# Variants of a minibinder against a Micrococcus DUF3806 protein

The target is a DUF3806 domain-containing protein from Micrococcus.

Target sequence: MVSMTEDAAQKNAPHTDAVGPLTDAEEQWVQDRLGFARQEGVDHLELDQVSAYADRQLAAVQAGELEPEVASVMLDVVAVLLGEHLGAAHGLQWVTVRDDDGTHLGLRDPFSSAVVFPQSTVGTHWNDGATGWVPQFVEWFGGQVRQVRGQG

Starting minibinder: MGIYYLVKNKEELEKFLKNRKEYYKKKLEEEKNLGPFERKFYEEALEFLETLDIEEALEIIEKKKVLLFYDSGNGKKLAIYTPSDYEEEIKR

This is the structural model for those sequences.
């Protein structure tokens, strides 16, 4: 899928850092999605639960069972679950990355250059119709982080 | 499936390039079951990094404050993005 872009107002605002912490509103946005997942019985620490939830939501989207606005929210919930899992597993921190196209929520390794944009990751796999990818991605991503930390 | 590597200054860029070149060299030298497709990818990735225009990359960092290297994870794409030039690609 895609990186989330903000409206043109960001281009006019005084913002000096390309990488920074989440605003209070962005933190609340993440917590709301995480809270929604918990109400649905999904623990972000449990990889199998995150994976099963991602597959269920994609199936609902593919079946045409979700209005577009709901499908967008469900993608965001899955993205937050993935990001929170990766953060816990590898010590990653939520960050905002800002560019000409807007603000993008990602997670960065504080000990290397590695970054993931979970909304883009989920979106790309959903556009491909992929299921079962979450455990493979988490393992592969962790390997890349360890490699980057170990050699630099 | 993909990972980005974010660099914000000359020191980070040089460290990243050294480390990723070494990574691809090790893959080419040490991977016991490296197939011809994987070998070709690592050779092309190493060439991509070795031929990178460093001065152009530094200019982008100075103007945009960040540069992103993208690895698709499936052997099909390794790319350099500026924030304004490559958001379209990752949206797909």
């Amino acid at each position: 899928m895609v990186s989330m872009t903000e409206d043109a107002a960001q281009k006019n605002a005084p913002h000096t850092d390309a990488v920074g912490p989440l605003t209070d509103a962005e933190e609340q946005w993440v917590q709301d999605r995480l809270g929604f997942a918990r109400q649905e019985g999904v623990d972000h620490l449990e990889l199998d639960q995150v994976s099963a939830y991602a597959d269920r939501q994609l199936a609902a989207v593919q079946a045409g069972e979700l209005e577009p606005e709901v499908a967008s929210v469900m993608l965001d919930v899955v993205a937050v679950l993935l990001g929170e899992h990766l953060g816990a597993a590898h010590g990653l921190q939520w960050v905002t990355v800002r560019d000409d196209d807007g603000t993008h929520l990602g997670l960065r390794d504080p000990f290397s250059s590695a970054v993931v944009f979970p909304q883009s990751t989920v979106g790309t796999h959903w556009n491909d119709g992929a299921t079962g990818w979450v455990p493979q991605f988490v393992e592969w991503f962790g390997g890349q982080v360890r490699q980057v930390r170990g050699q630099g | 499936m993909g990972i980005y590597y974010l660099v914000k200054n000359k020191e980070e860029l040089e460290k990243f390039l050294k480390n990723r070149k070494e990574y691809y060299k090790k893959k080419l030298e040490e991977e016991k079951n490296l197939g011809p497709f994987e070998r070709k990818f690592y050779e092309e990735a190493l060439e991509f990094l070795e031929t990178l225009d460093i001065e152009e990359a530094l200019e982008i960092i100075e103007k945009k404050k960040v540069l992103l290297f993208y690895d698709s994870g499936n052997g099909k794409k390794l790319a350099i993005y500026t924030p304004s030039d490559y958001e379209e690609e990752i949206k797909r």

All structures and outcomes below are predictions from a model, with no experimental test behind them.

## The chain ends and the first strand

Arg92Leu replaces the binder's C-terminal arginine, which has no lasting contact with the target. The mutation is predicted to be neutral, and the parent sequence is retained. Leucine also stays free of the target, which probably explains the indifference.

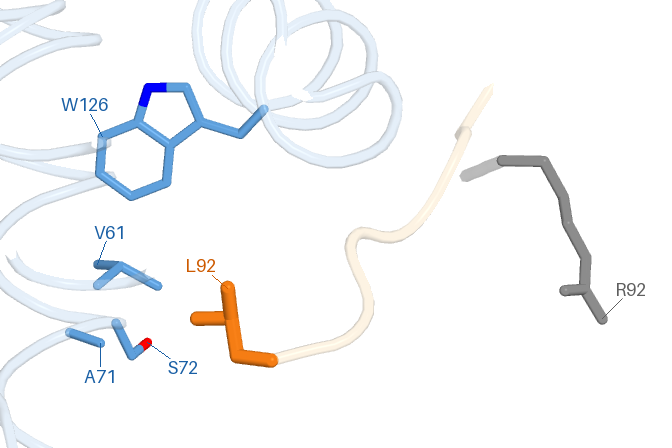
Arg92Leu, overlaid near target Val61, Ala71, Ser72 and Trp126, with the old side chain gray, the new one orange and target residues blue. Throughout, dashed lines are the polar contacts of just the one model drawn; the discussion ignores those that don't recur across predictions.

Ile3Val/Lys65Asp alters a strand isoleucine resting against target Trp140, Phe141 and Gln144, and a loop lysine that grazes target Thr16 and Ala18. The modelled interface deteriorates, and the pair is dropped. Valine no longer reaches Gln144, and binder Met1 loses its backbone hydrogen bond to target His125, although Asp65 settles on Ala18 and binder Ser84 engages target Asp101. Reduced packing at position 3 is a plausible cause, but neither mutation is tested alone.

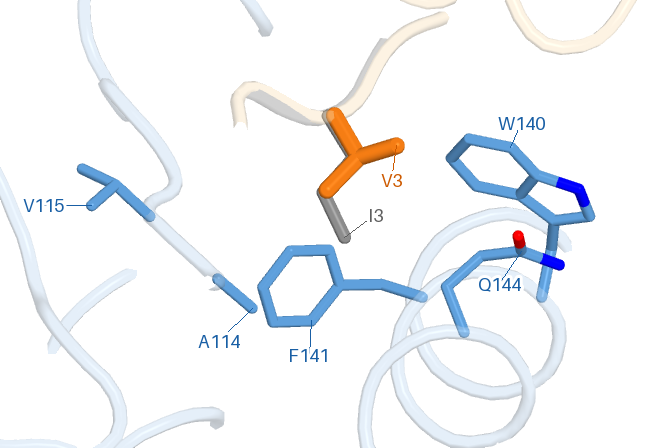
Ile3Val beside target Trp140, Phe141 and Gln144.

Tyr4Gln changes a strand residue that pairs its backbone with target Val115 and lies against both Val115 and Phe117. This is predicted to be severely damaging and is not kept. The variant cannot be placed reliably on the target, suggesting that the aromatic ring supports the strand pairing by covering these hydrophobic side chains.

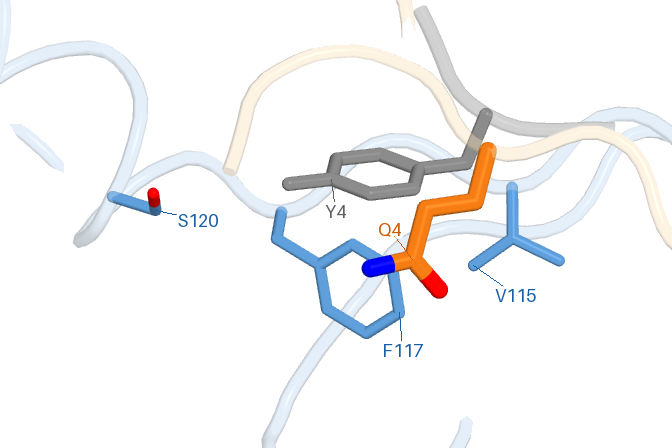
Tyr4Gln with target Val115, Phe117 and Ser120.

Met1Gly removes the N-terminal side chain, which leans on target Phe137 and Trp140 while its backbone hydrogen-bonds to His125. The modelled interface improves, and this variant becomes the parent sequence. The Gly1 backbone bonds to target Thr124, binder Arg20 gains a hydrogen bond to target Gln144, and binder Ser84 meets target Asp101. A smaller, more flexible terminus may let the binder seat itself better.

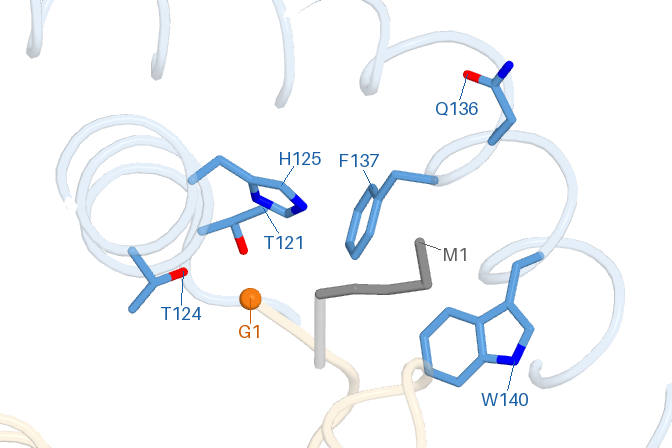
Met1Gly near target Thr124, His125, Phe137 and Trp140.

Tyr5Lys replaces a strand tyrosine that now hydrogen-bonds to target Gln144 and covers Val148. It is predicted to diminish binding sharply and is discarded. No dependable bound arrangement emerges; a flexible, charged side chain is probably a poor substitute for a ring beside the nonpolar Val148.

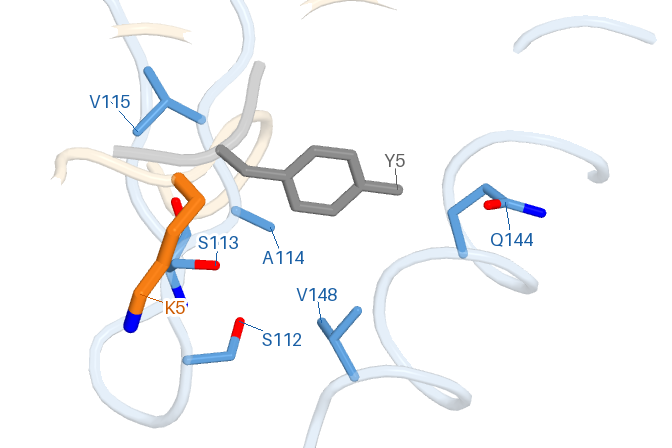
Tyr5Lys, laid onto the parent's pose, with target Ser113, Gln144 and Val148.

## Contacts around the paired strand

Lys15Val/Pro83Lys changes a first-helix lysine lying against target Gly152 and a loop proline resting on target Val97 and His104. The combination is predicted to be damaging, so the parent sequence stands. Val15 only skims target Gln151 and Gly152, and Lys83 finds no stable partner. The lost packing may outweigh a new contact between binder Lys64 and target Asp100, though each mutation's share is unknown.

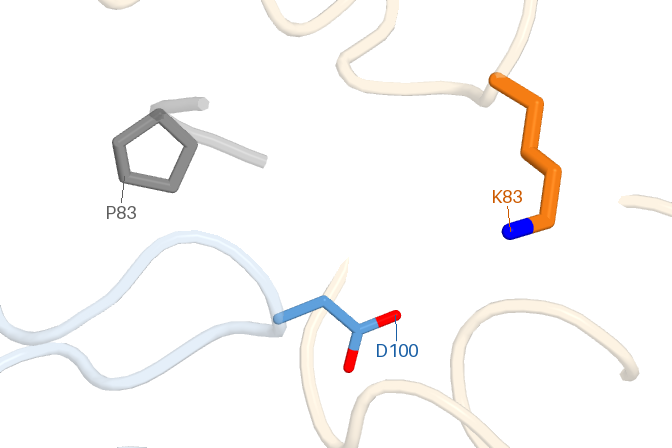
Pro83Lys in overlay, with target Asp100.

Leu6Gln alters a strand leucine nestled among target Val19, Val97 and Val115, its backbone paired with Ser113. The modelled interface deteriorates, and leucine stays. Glutamine preserves the pairing but, of the valines, touches only Val115, while binder Ser84 loses contacts with target Asp99 and Asp101. The valine cluster appears to need a hydrophobic partner.

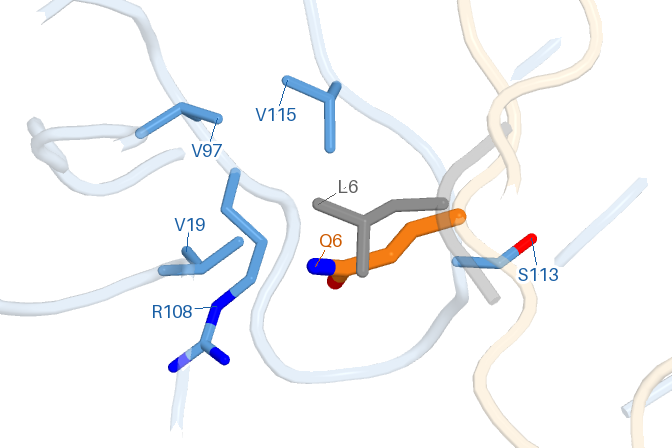
Leu6Gln among target Val19, Val97, Ser113 and Val115.

Tyr23Thr shortens a first-helix residue that hydrogen-bonds to target Gln144 and lies along Gln147. The mutation is predicted to diminish binding and is set aside. Threonine bonds to target Gln151 instead, and binder Arg20 loses its hydrogen bond to Gln147. The short side chain probably cannot cover this stretch of target helix as tyrosine does.

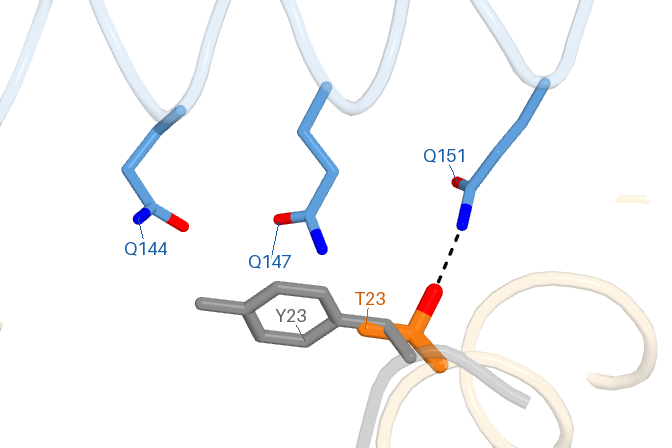
Tyr23Thr facing target Gln144, Gln147 and Gln151.

## The target's acidic patch

Ser84Asn changes a loop serine that hydrogen-bonds to target Asp99 through both backbone and side chain and touches Asp101. It is predicted to be tolerated without benefit, and the parent sequence is unchanged. Asparagine bonds to both aspartates, but binder Leu68 leaves target Phe117, so gains and losses may cancel.

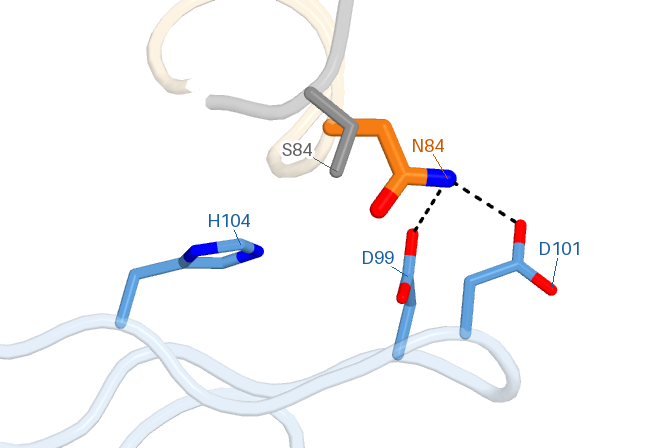
Ser84Asn with target Asp99, Asp101 and His104.

Lys64Arg exchanges a third-helix lysine that only brushes target Ala18 and Asp100. The modelled interface is about as good as before, and lysine is retained. Arginine forms a salt bridge with Asp100, which may add little because water competes well for surface charges.

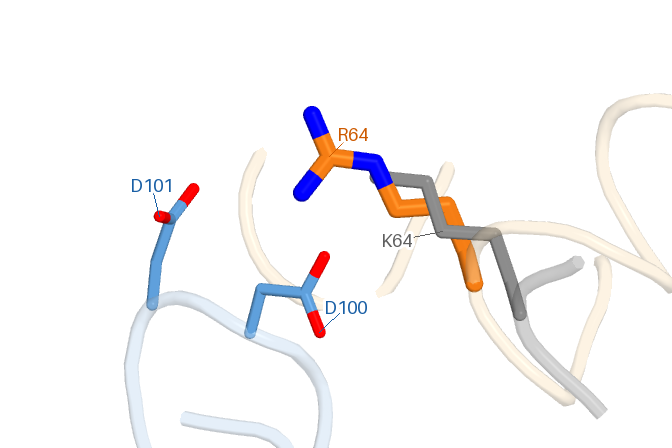
Lys64Arg near target Asp100 and Asp101.

Pro83Gln revisits the proline seated on target Val97 and His104. Predicted binding is essentially unaltered, and the mutation is not carried forward. Glutamine lies against target Asp99, while binder Ser84 loses its bonds to that residue and binder Leu68 parts from target Phe117. Proline thus seems dispensable, so the earlier double mutant may have suffered from lysine specifically or from Lys15Val.

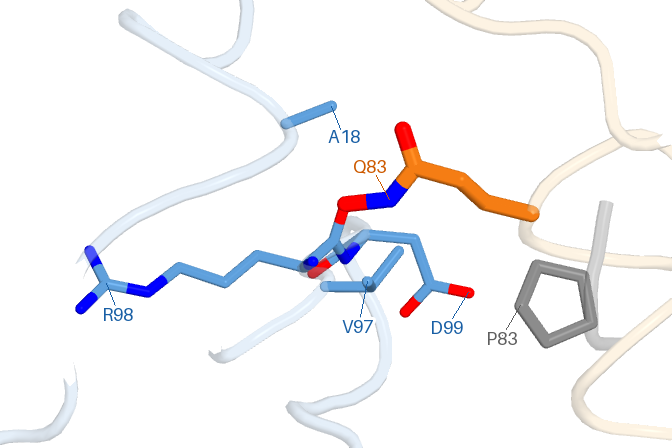
Pro83Gln in overlay, with target Val97, Arg98 and Asp99.

## The binder's loops and the target's aromatic surfaces

Gly73Glu adds a side chain to a loop position in marginal contact with target Trp140. It is predicted to boost binding and joins Met1Gly in the parent sequence. Glutamate hydrogen-bonds to target His125 and lies across Phe137 and Trp140, the residues that binder Met1 once engaged. Binder Tyr23 gains a hydrogen bond to target Gln147, while binder Tyr5 and Arg20 lose theirs to that helix. Glutamate probably suits the site by offering methylene groups to the rings and a carboxylate to the histidine.

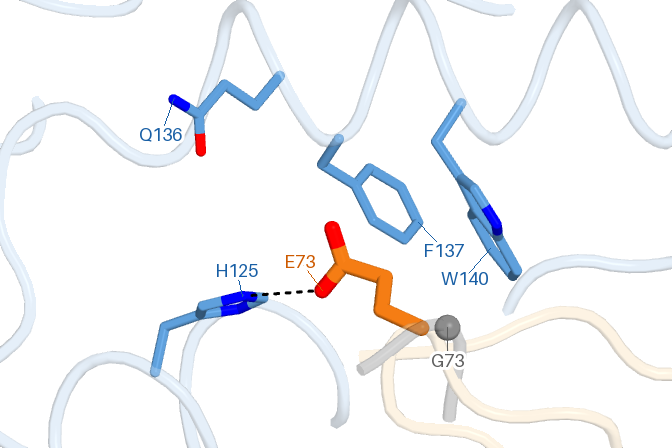
Gly73Glu beside target His125, Phe137 and Trp140.

Thr82Tyr enlarges a loop threonine that touches and hydrogen-bonds to target Asp99. The modelled interface deteriorates, so threonine remains. Tyrosine makes no persistent target contact, although binder Leu68 gains one with target Phe117. The ring likely carries its hydroxyl too far out to serve Asp99.

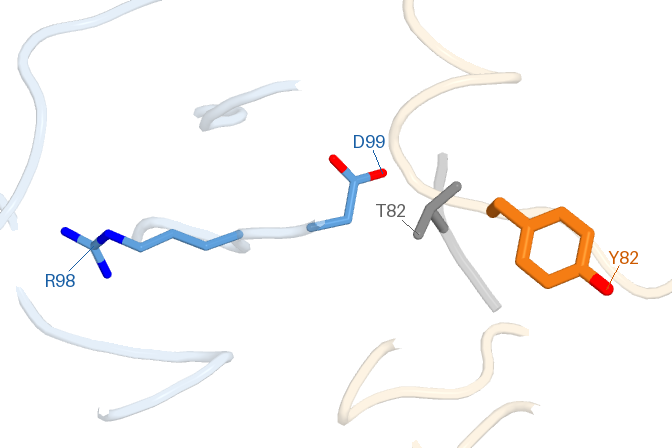
Thr82Tyr with target Arg98 and Asp99.

Tyr86Ile/Ile90Lys changes two residues in the C-terminal loop, neither consistently touching the target. The pair is predicted to be advantageous, and both enter the parent sequence. Ile86 rests on target His104 and Phe117, and Lys90 on target Gln119. Among other shifts, binder Lys64 forms a salt bridge with target Asp99, the binder's Pro83 backbone bonds to His104, and binder Arg20 regains target Gln147. A broader contact surface may explain the gain, which cannot be assigned to either mutation alone.

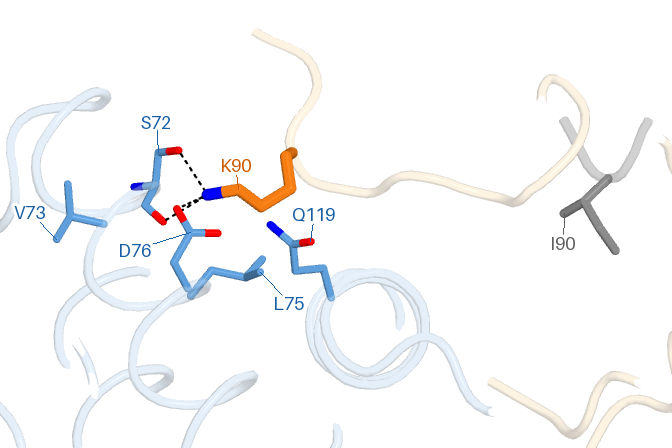
Ile90Lys in overlay, with target Val73, Asp76 and Gln119.

Gly2Ile/Lys90His alters that lysine on target Gln119 and a strand glycine that lightly contacts target Val116, Thr121, Phe137 and Trp140. The modelled interface deteriorates greatly, and the variant is rejected. Ile2 makes only glancing contacts, while His90 moves to target Ser120 and Asn127. Binder Gly1 loses its bond to target Thr124, binder Tyr4 its packing with target Val115, and binder Lys64 its bridge to target Asp99. Bulk at position 2 may displace the strand, but a role for histidine cannot be excluded.

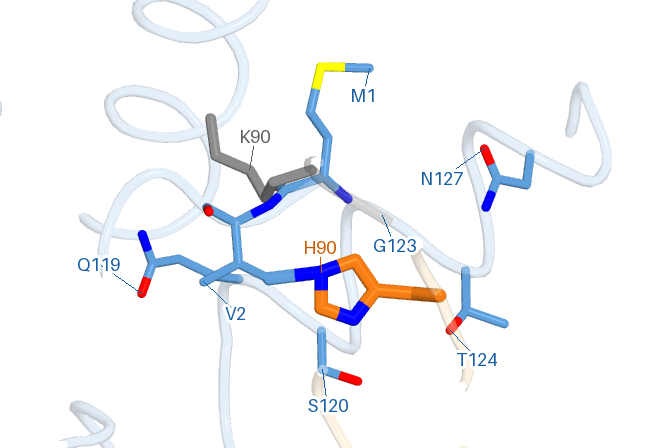
Lys90His in overlay, with target Gln119, Ser120 and Asn127.

Glu73Met replaces the glutamate that bonds to target His125 and covers Phe137 and Trp140. The change is predicted to diminish binding, and glutamate is kept. Methionine retains the aromatic contacts but not the hydrogen bond, although the binder's Gly1 backbone now reaches His125. Binder Tyr5, Arg20 and Val66 also lose contacts. Packing alone appears insufficient here, pointing to a contribution from the carboxylate.

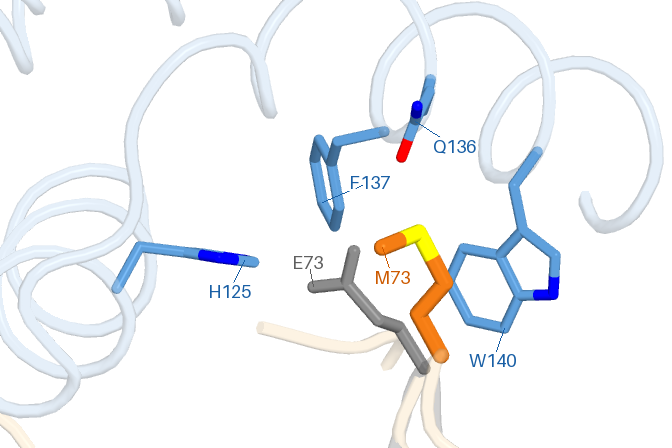
Glu73Met beside target His125, Phe137 and Trp140.

## The interface as a whole

The best design carries Met1Gly/Gly73Glu/Tyr86Ile/Ile90Lys. Its interface is modelled with confidence and is predicted to be far better than that of the starting minibinder.

Best sequence: GGIYYLVKNKEELEKFLKNRKEYYKKKLEEEKNLGPFERKFYEEALEFLETLDIEEALEIIEKKKVLLFYDSENGKKLAIYTPSDIEEEKKR

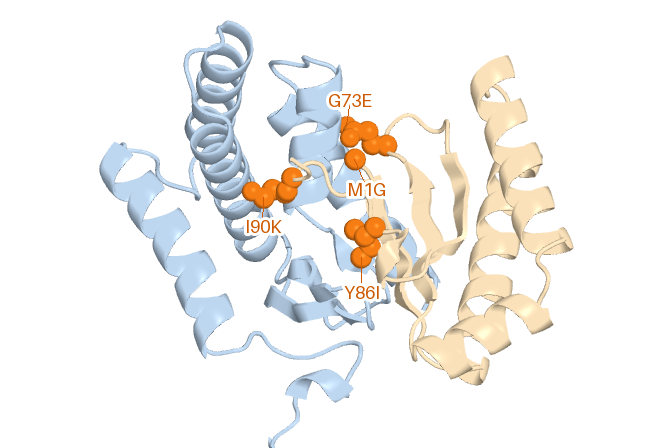
The whole complex, with the target pale blue, the binder pale orange and side chains that differ from the start as orange spheres.

The predictions favor a binder strand that pairs with target Ser113 and Val115 and presents large hydrophobic side chains. Binder positions 4 and 5 prefer aromatic rings, against target Phe117 and Val148 respectively, and position 6 prefers leucine in the valine cluster. Binder Ile3 probably contributes against target Trp140 and Phe141, and glycine is favored at position 1.

Around this strand, the preferred binder has tyrosine at 23 along target Gln147, glutamate at 73 between target His125 and the aromatic rings, and a small hydrogen-bonding residue at 82 beside target Asp99. Its Ile86 and Lys90 are favored as a pair, while positions 64, 83, 84 and 92 accept some substitutions without gain. The predictions argue against polar or charged replacements at positions 4 to 6, a short side chain at 23, a purely nonpolar one at 73, and bulk at 82 and possibly at 2.